Scientist: Two sequences are on the table. The target is a DUF1798 family protein from *Evansella*, possibly one domain of it: MNSSNERLKIITVKLQKMNKQALKNFEQYALNKTSADFQSEVKPFADEVNELANEWRSLATEFIYQAKPKYIQQTLIDNAHENMQIEAVTCFQGDTKRKRFMERNKSISFLLDGILSTLNEKQY
The binder is a nanobody, numbered straight along the chain shown, and it is our first template: QVQLVESGGGLVQAGGSLRLSCAASGFTFRILRGAWYRQAPGKEREWVAAISGESGSTRYADSVKGRFTISRDNAKNTVYLQMNSLKPEDTAVYYCNVLALLPGLGVQDYWGQGTQVTVSA

A model of the two together, with the target as the first chain:
């Protein structure tokens, strides 16, 4: 695995962890019907997601350009990038609708899993 | 730096109505949450209403439920507060708050400068 693909794998795993943390945040704030403080809770999490997602998008774009995987297109990369940033905020809002949150969370998870699977396939 | 521009405040008799507007101009962004806060003289700023940018779900403080309605127009990047059946205790400076997703910058928290609402007996 070249250094660019190794970095992509590392960041994708970090984003998987952030996606799981967002689900935990959602369950907490939905249960309590409360919202987190923006400056002390939302912004630190959202900024970390933004930083990782920006680097991830750049590396994933280059990866799919080179590897040309059958089922991963640029639009899926762009959608996941936006969805991760939306989720990073809405997971702290106690009035976020469960169905919409879960659809977004699962969509992110499926694409991140797909990137990792494709990376492992191309190594062989 | 972009500022939110609030309008629609003023003096009104008890039982009257006002519609506040909160608009951002100058660039395209995605509103993730719109909210209104108010601060009466000598009191802490308090939350009044919020609307989710994604679902349009609305929430209200107990003191305004049934009288106030928050809404948005995504095409105009504008959040509204319709205030009906106004009472003297609604007298305050009303502040708009918006969480917005900006391309390249991520999520940003914007506040308006406030607009005065005065309800006379």
């Amino acid at each position: 695995m070249n250094s660019s693909n190794e970095r992509l794998k590392i960041i994708t795993v970090k984003l998987q962890k952030m996606n799981k943390q967002a689900l935990k945040n959602f369950e907490q704030y939905a249960l309590n019907k409360t919202s987190a403080d923006f400056q002390s809770e939302v912004k630190p999490f959202a900024d970390e997601v933004n930083e990782l997602a920006n680097e991830w998008r750049s590396l994933a774009t280059e990866f799919i350009y080179q590897a040309k995987p059958k089922y991963i297109q640029q639009t899926l990369i762009d959608n996941a990038h936006e969805n991760m940033q939306i989720e990073a905020v809405t997971c702290f809002q106690g009035d976020t609708k469960r169905k919409r949150f879960m659809e977004r969370n699962k969509s992110i998870s499926f694409l991140l899993d797909g990137i990792l699977s494709t990376l492992n396939e191309k190594q062989y | 730096q972009v500022q939110l521009v609030e309008s629609g405040g003023g003096l009104v008799q008890a039982g009257g109505s006002l519609r506040l507007s909160c608009a951002a101009s100058g660039f395209t962004f995605r509103i993730l949450r719109g909210a209104w806060y108010r601060q009466a003289p000598g009191k802490e700023r308090e939350w009044v209403a919020a609307i989710s940018g994604e679902s349009g779900s609305t929430r209200y403080a107990d003191s305004v439920k049934g009288r106030f309605t928050i809404s948005r127009d995504n095409a105009k990047n504008t959040v509204y507060l319709q205030m009906n059946s106004l009472k003297p205790e609604d007298t305050a400076v009303y502040y708009c708050n918006v969480l917005a997703l900006l391309p390249g910058l991520g999520v940003q928290d914007y506040w308006g400068q406030g607009t005065q609402v005065t309800v006379s007996a």
Where do they meet?

Colleague: Keep in mind that every structure and every outcome here is computed from modelled complexes, not measured. In the model, the binder's three loops, CDR1 to CDR3, cover a mostly helical patch of the target. From CDR1, R30 forms a salt bridge with target E82 but sits near target R104, a like charge, while L32 rests against I86 and V89. From CDR2, E54 pairs with target R100 and R104. From CDR3, L99, V107 and D109 gather around target F38, V107 also reaches V89, and L101 lies against Q85.

Scientist: Take R59D, in CDR2. What consequence does it have for binding?

Colleague: Binding is predicted to become weaker, so the template stays. R59 lies at the edge, lightly touching target K33, G94 and D95. The model places D59 without confidence, so its contacts can't be read. A likely reason is charge: the swap puts an acid near the acidic D95.

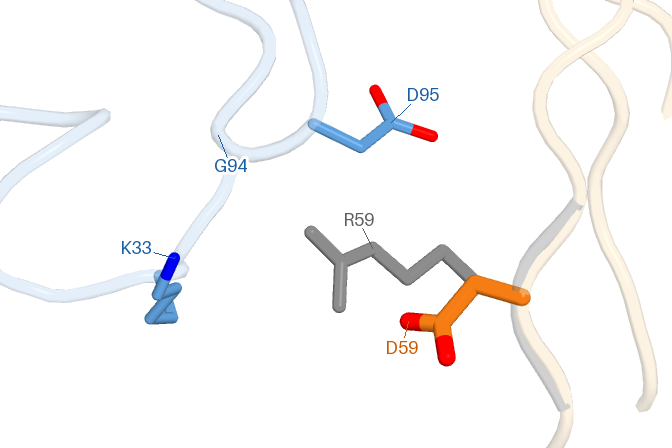
R59D laid onto the earlier design's pose, with the old side chain gray, the new one orange, and target residues K33, G94 and D95 blue. These views use one predicted model apiece and draw its polar contacts as dashes; the text follows the consensus of the predictions, so the two can differ.

Scientist: And R59Y, at the same position? Is that mutant worth pursuing?

Colleague: No, it is predicted to bind worse, and the template is kept. Y59 has no reliable placement either. Tyrosine adds an aromatic ring but gives up the positive charge near D95, which may be what costs it.

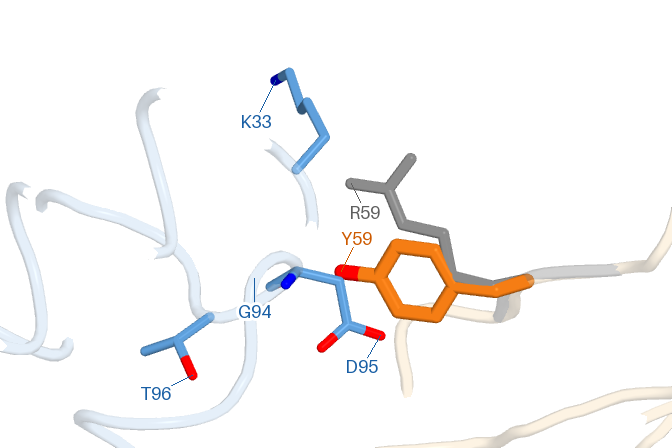
R59Y laid onto the earlier design's pose, with target residues K33, G94, D95 and T96.

Scientist: Now D109E, in CDR3. Does the mutant gain or lose affinity?

Colleague: It gains, and by a large margin in the predictions, so E109 enters the template. D109 only rests against target F38. E109 keeps that contact and adds a hydrogen bond to Q39. The charge is the same but the side chain is longer, which probably lets it reach Q39.

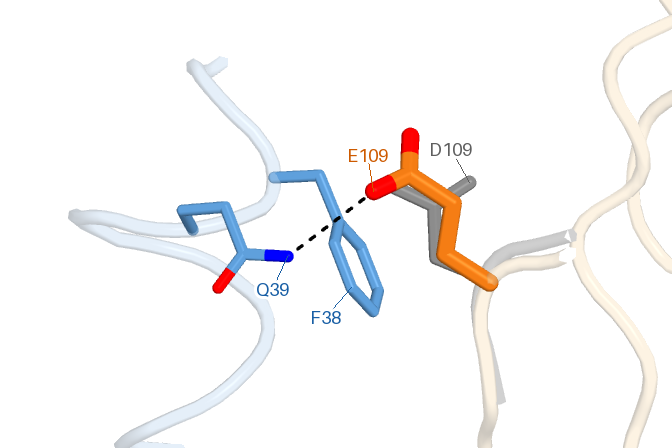
D109E beside target residues F38 and Q39.

Scientist: Next, three swaps together: S55I in CDR2, with L101K and G104A in CDR3. What happens to binding?

Colleague: It is predicted to become much weaker, and none of the three is kept. The whole binder shifts. S55 was against target K97, while I55 only grazes R100. K101 still reaches Q85, now by a hydrogen bond, and touches N50. G104's backbone hydrogen bonds to N50 and N54 vanish with A104. Elsewhere, E54 loses its salt bridge to R104 and ends up near the acidic E82, a plausible source of strain. The swaps can't be blamed separately.

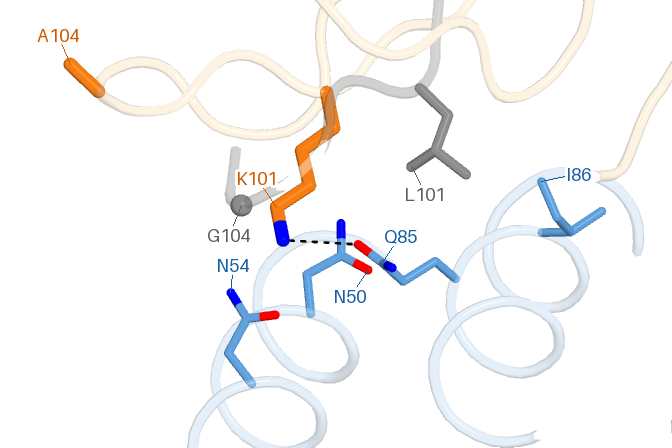
L101K and G104A, with target residues N50, N54, Q85 and I86.

Scientist: R30I in CDR1 with G104T in CDR3: is that mutant worth pursuing?

Colleague: Yes, it is predicted to bind better, and both swaps join the template. R30's salt bridge to target E82 goes, and I30 merely leans on E82. T104 keeps the backbone hydrogen bonds to N50 and N54, though G106 loses its own to N50. On contacts alone this looks like a loss. One possible offset is that I30 no longer holds a positive charge near target R104. How much each swap contributes is unknown.

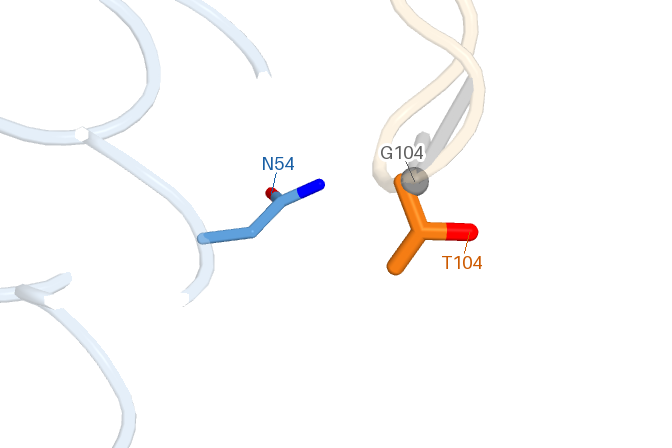
G104T beside target residue N54.

Scientist: L101V, in CDR3. Gain or loss of affinity?

Colleague: A loss, according to the predictions, so L101 stays. V101 still touches Q85, and I30 even picks up a contact with I86. Valine is smaller than leucine, so it may simply fill the spot less well.

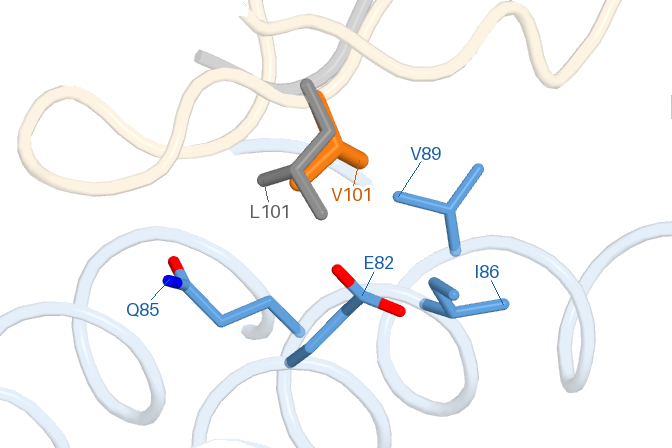
L101V, with target residues E82, Q85, I86 and V89.

Scientist: What about L101M? What does it do to binding?

Colleague: Binding is predicted to be much weaker, and the template is unchanged. M101 is nonpolar, close to leucine in size, and still rests on Q85. The listed contacts don't explain so large a drop; perhaps the spot is particular about side-chain shape.

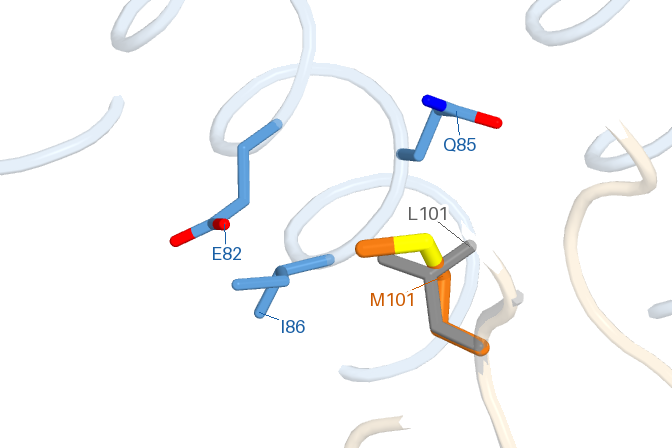
L101M, with target residues E82, Q85 and I86.

Scientist: I30M in CDR1 plus L99E in CDR3: worth pursuing?

Colleague: No, the pair is predicted to bind far worse, and neither is carried on. M30 moves from E82 to I86. E99 remains against F38, as L99 was, but it sets a charged group against an aromatic ring where a greasy one had been. That is the likelier problem, though the two swaps were never separated.

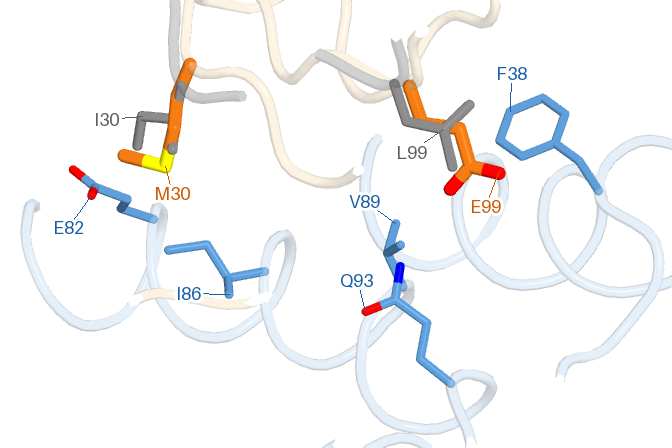
L99E and I30M, with target residues F38, E82, I86, V89 and Q93.

Scientist: S52T in CDR2 with L101P in CDR3. Does affinity rise or fall?

Colleague: It falls sharply in the predictions, and the template holds. S52 had only light contact with target Q93 and D95, and L101 sat on Q85. Neither new residue is placed with confidence. Proline restricts the backbone, which could disturb CDR3, but that is a guess, since S52T came along too.

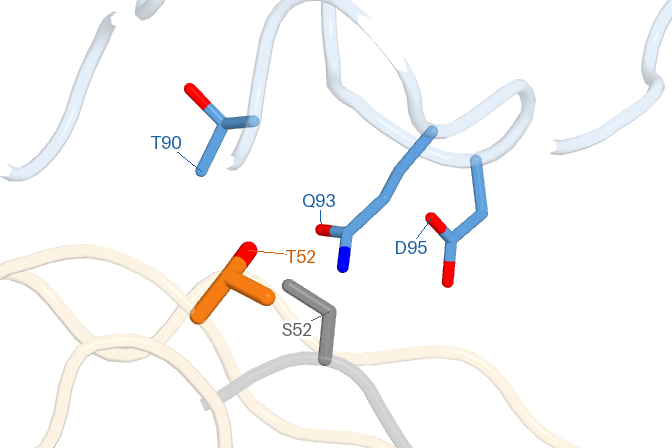
S52T, with target residues T90, Q93 and D95.

Scientist: V107A and E109N, both in CDR3. What consequence for binding?

Colleague: Weaker binding is predicted, so both are dropped. V107 rests on F38 and V89, and its backbone hydrogen bonds to K43; A107 keeps just faint contact with F38 and V89. E109 touches F38 and hydrogen bonds to Q39, whereas N109 has no lasting contact. Asparagine is shorter and uncharged, so losing that reach may matter, but this pair alone can't say which swap does the harm.

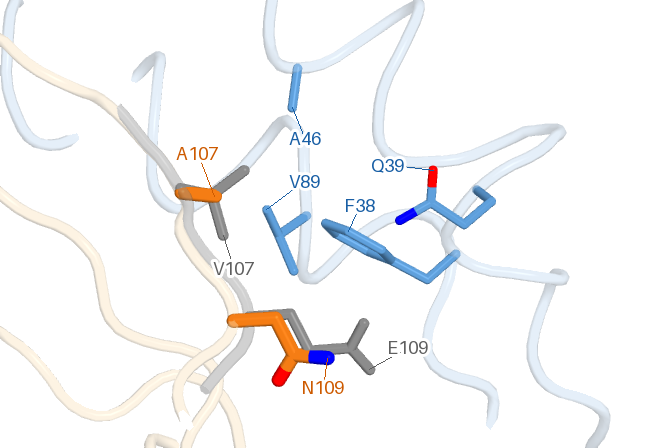
V107A and E109N, with target residues F38, Q39, A46 and V89.

Scientist: L32R in CDR1, S52G in CDR2 and L101I in CDR3, as one mutant. Worth pursuing?

Colleague: No, it is predicted to bind much worse, and the template remains. L32 was against I86 and V89, S52 near Q93 and D95, and L101 on Q85. None of the replacements has a trustworthy position. R32 would put a charge where a greasy side chain met greasy neighbours, a reasonable suspect among three.

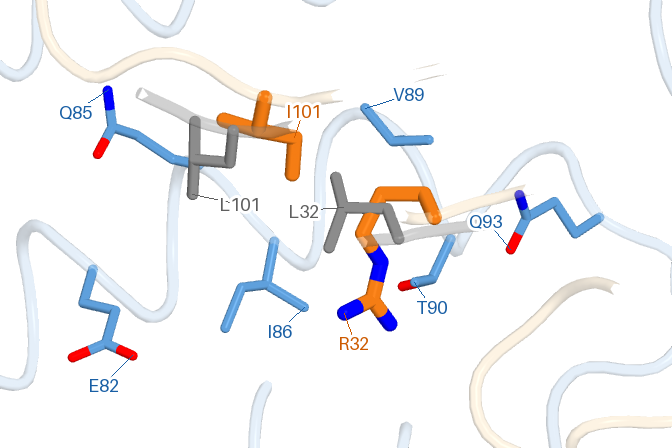
L32R and L101I, with target residues E82, Q85, I86, V89, T90 and Q93.

Scientist: R59L in CDR2, with G106Q and E109L in CDR3: gain or loss?

Colleague: A large predicted loss, and nothing is carried forward. In the template R59 sits against D95, G106 lightly meets N50 and Q85, and E109 holds F38 and Q39. All three new side chains are poorly placed. L59 and L109 both swap charge for grease, which plausibly costs polar contacts, but the shares can't be divided.

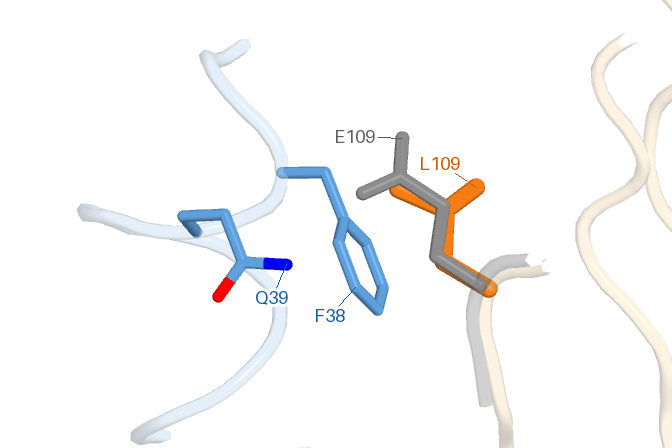
E109L laid onto the earlier design's pose, with target residues F38 and Q39.

Scientist: L105S with E109S, both in CDR3. How does binding respond?

Colleague: It is predicted to weaken, so the template stays. Position 105 hardly changes, with slight contact to N50 before and after. S109 still touches F38 but loses the hydrogen bond to Q39, probably because serine is too short. That makes E109S the likelier culprit, not a proven one.

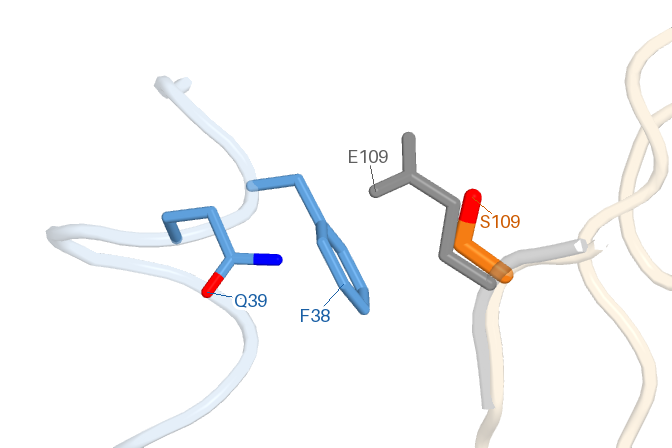
E109S beside target residues F38 and Q39.

Scientist: V107A by itself, then. Is it worth pursuing?

Colleague: Not for binding: the prediction is about the same, and V107 is kept. A107 still touches F38 but loses V89 and the backbone hydrogen bond to K43. The contacts don't show why that costs nothing. It does suggest that E109N did most of the damage when the two were paired.

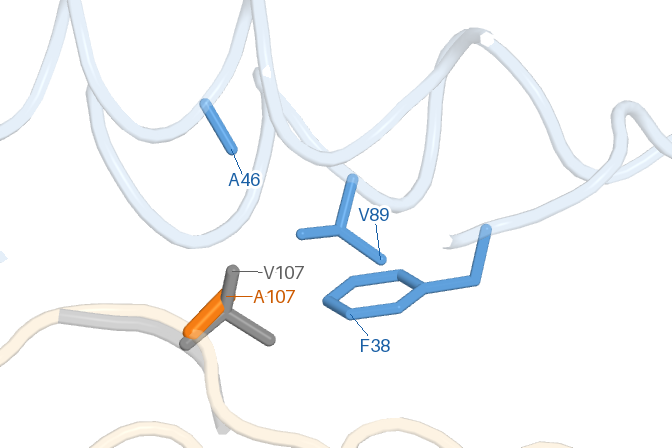
V107A, with target residues F38, A46 and V89.

Scientist: S57V in CDR2, with L99I and Q108G in CDR3. Does the mutant gain affinity?

Colleague: Yes, it is predicted to gain, and all three swaps enter the template. V57 stays against D95 and I99 against F38, while G108 trades a slight touch on K43 for one on F38. Around them, L32 leaves I86 but its backbone hydrogen bonds to Q93, and V107 adds A46. A small resettling of the loops may be the benefit; no single swap can claim it.

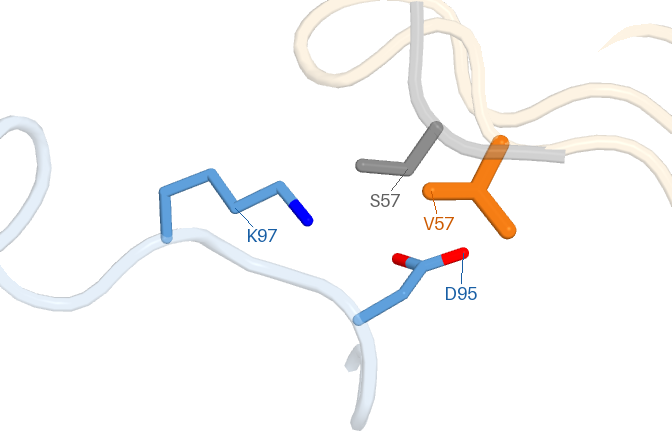
S57V beside target residues D95 and K97.

Scientist: So which design is best overall?

Colleague: This last one, predicted to bind far better than the starting nanobody. It carries R30I, S57V, L99I, G104T, Q108G and D109E: QVQLVESGGGLVQAGGSLRLSCAASGFTFIILRGAWYRQAPGKEREWVAAISGESGVTRYADSVKGRFTISRDNAKNTVYLQMNSLKPEDTAVYYCNVIALLPTLGVGEYWGQGTQVTVSA

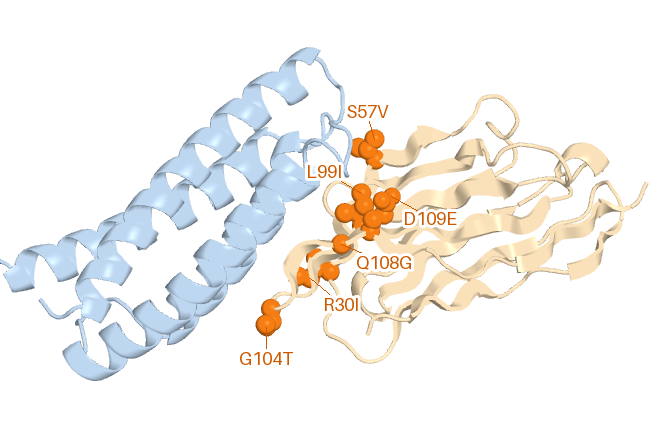
The whole final complex, with the target pale blue, the binder pale orange, and the side chains that differ from the start as orange spheres.

Scientist: What does this target want from a binder?

Colleague: The predictions favor a greasy CDR3 with a well-placed acid. Position 109 wants glutamate, long enough to meet both F38 and Q39: aspartate is worse, and asparagine, serine and leucine all appear in weaker mutants. Position 101 wants leucine on Q85, since valine and methionine each fail alone. Beside F38, position 99 suits leucine or isoleucine, and glutamate is best avoided. V107 fits there too, though alanine does about as well.

Scientist: And the other loops?

Colleague: Keep R59 positive near D95, where it forms a salt bridge in the final model; aspartate and tyrosine each weaken binding alone. Keep E54 for R100 and R104, a pairing never tested by a swap of its own. Keep L32 greasy, with the caution that arginine was tried only in company. I30 and T104 came in together, so their separate worth is open. Above all, avoid putting like charges face to face, or a charge where the target offers a greasy surface.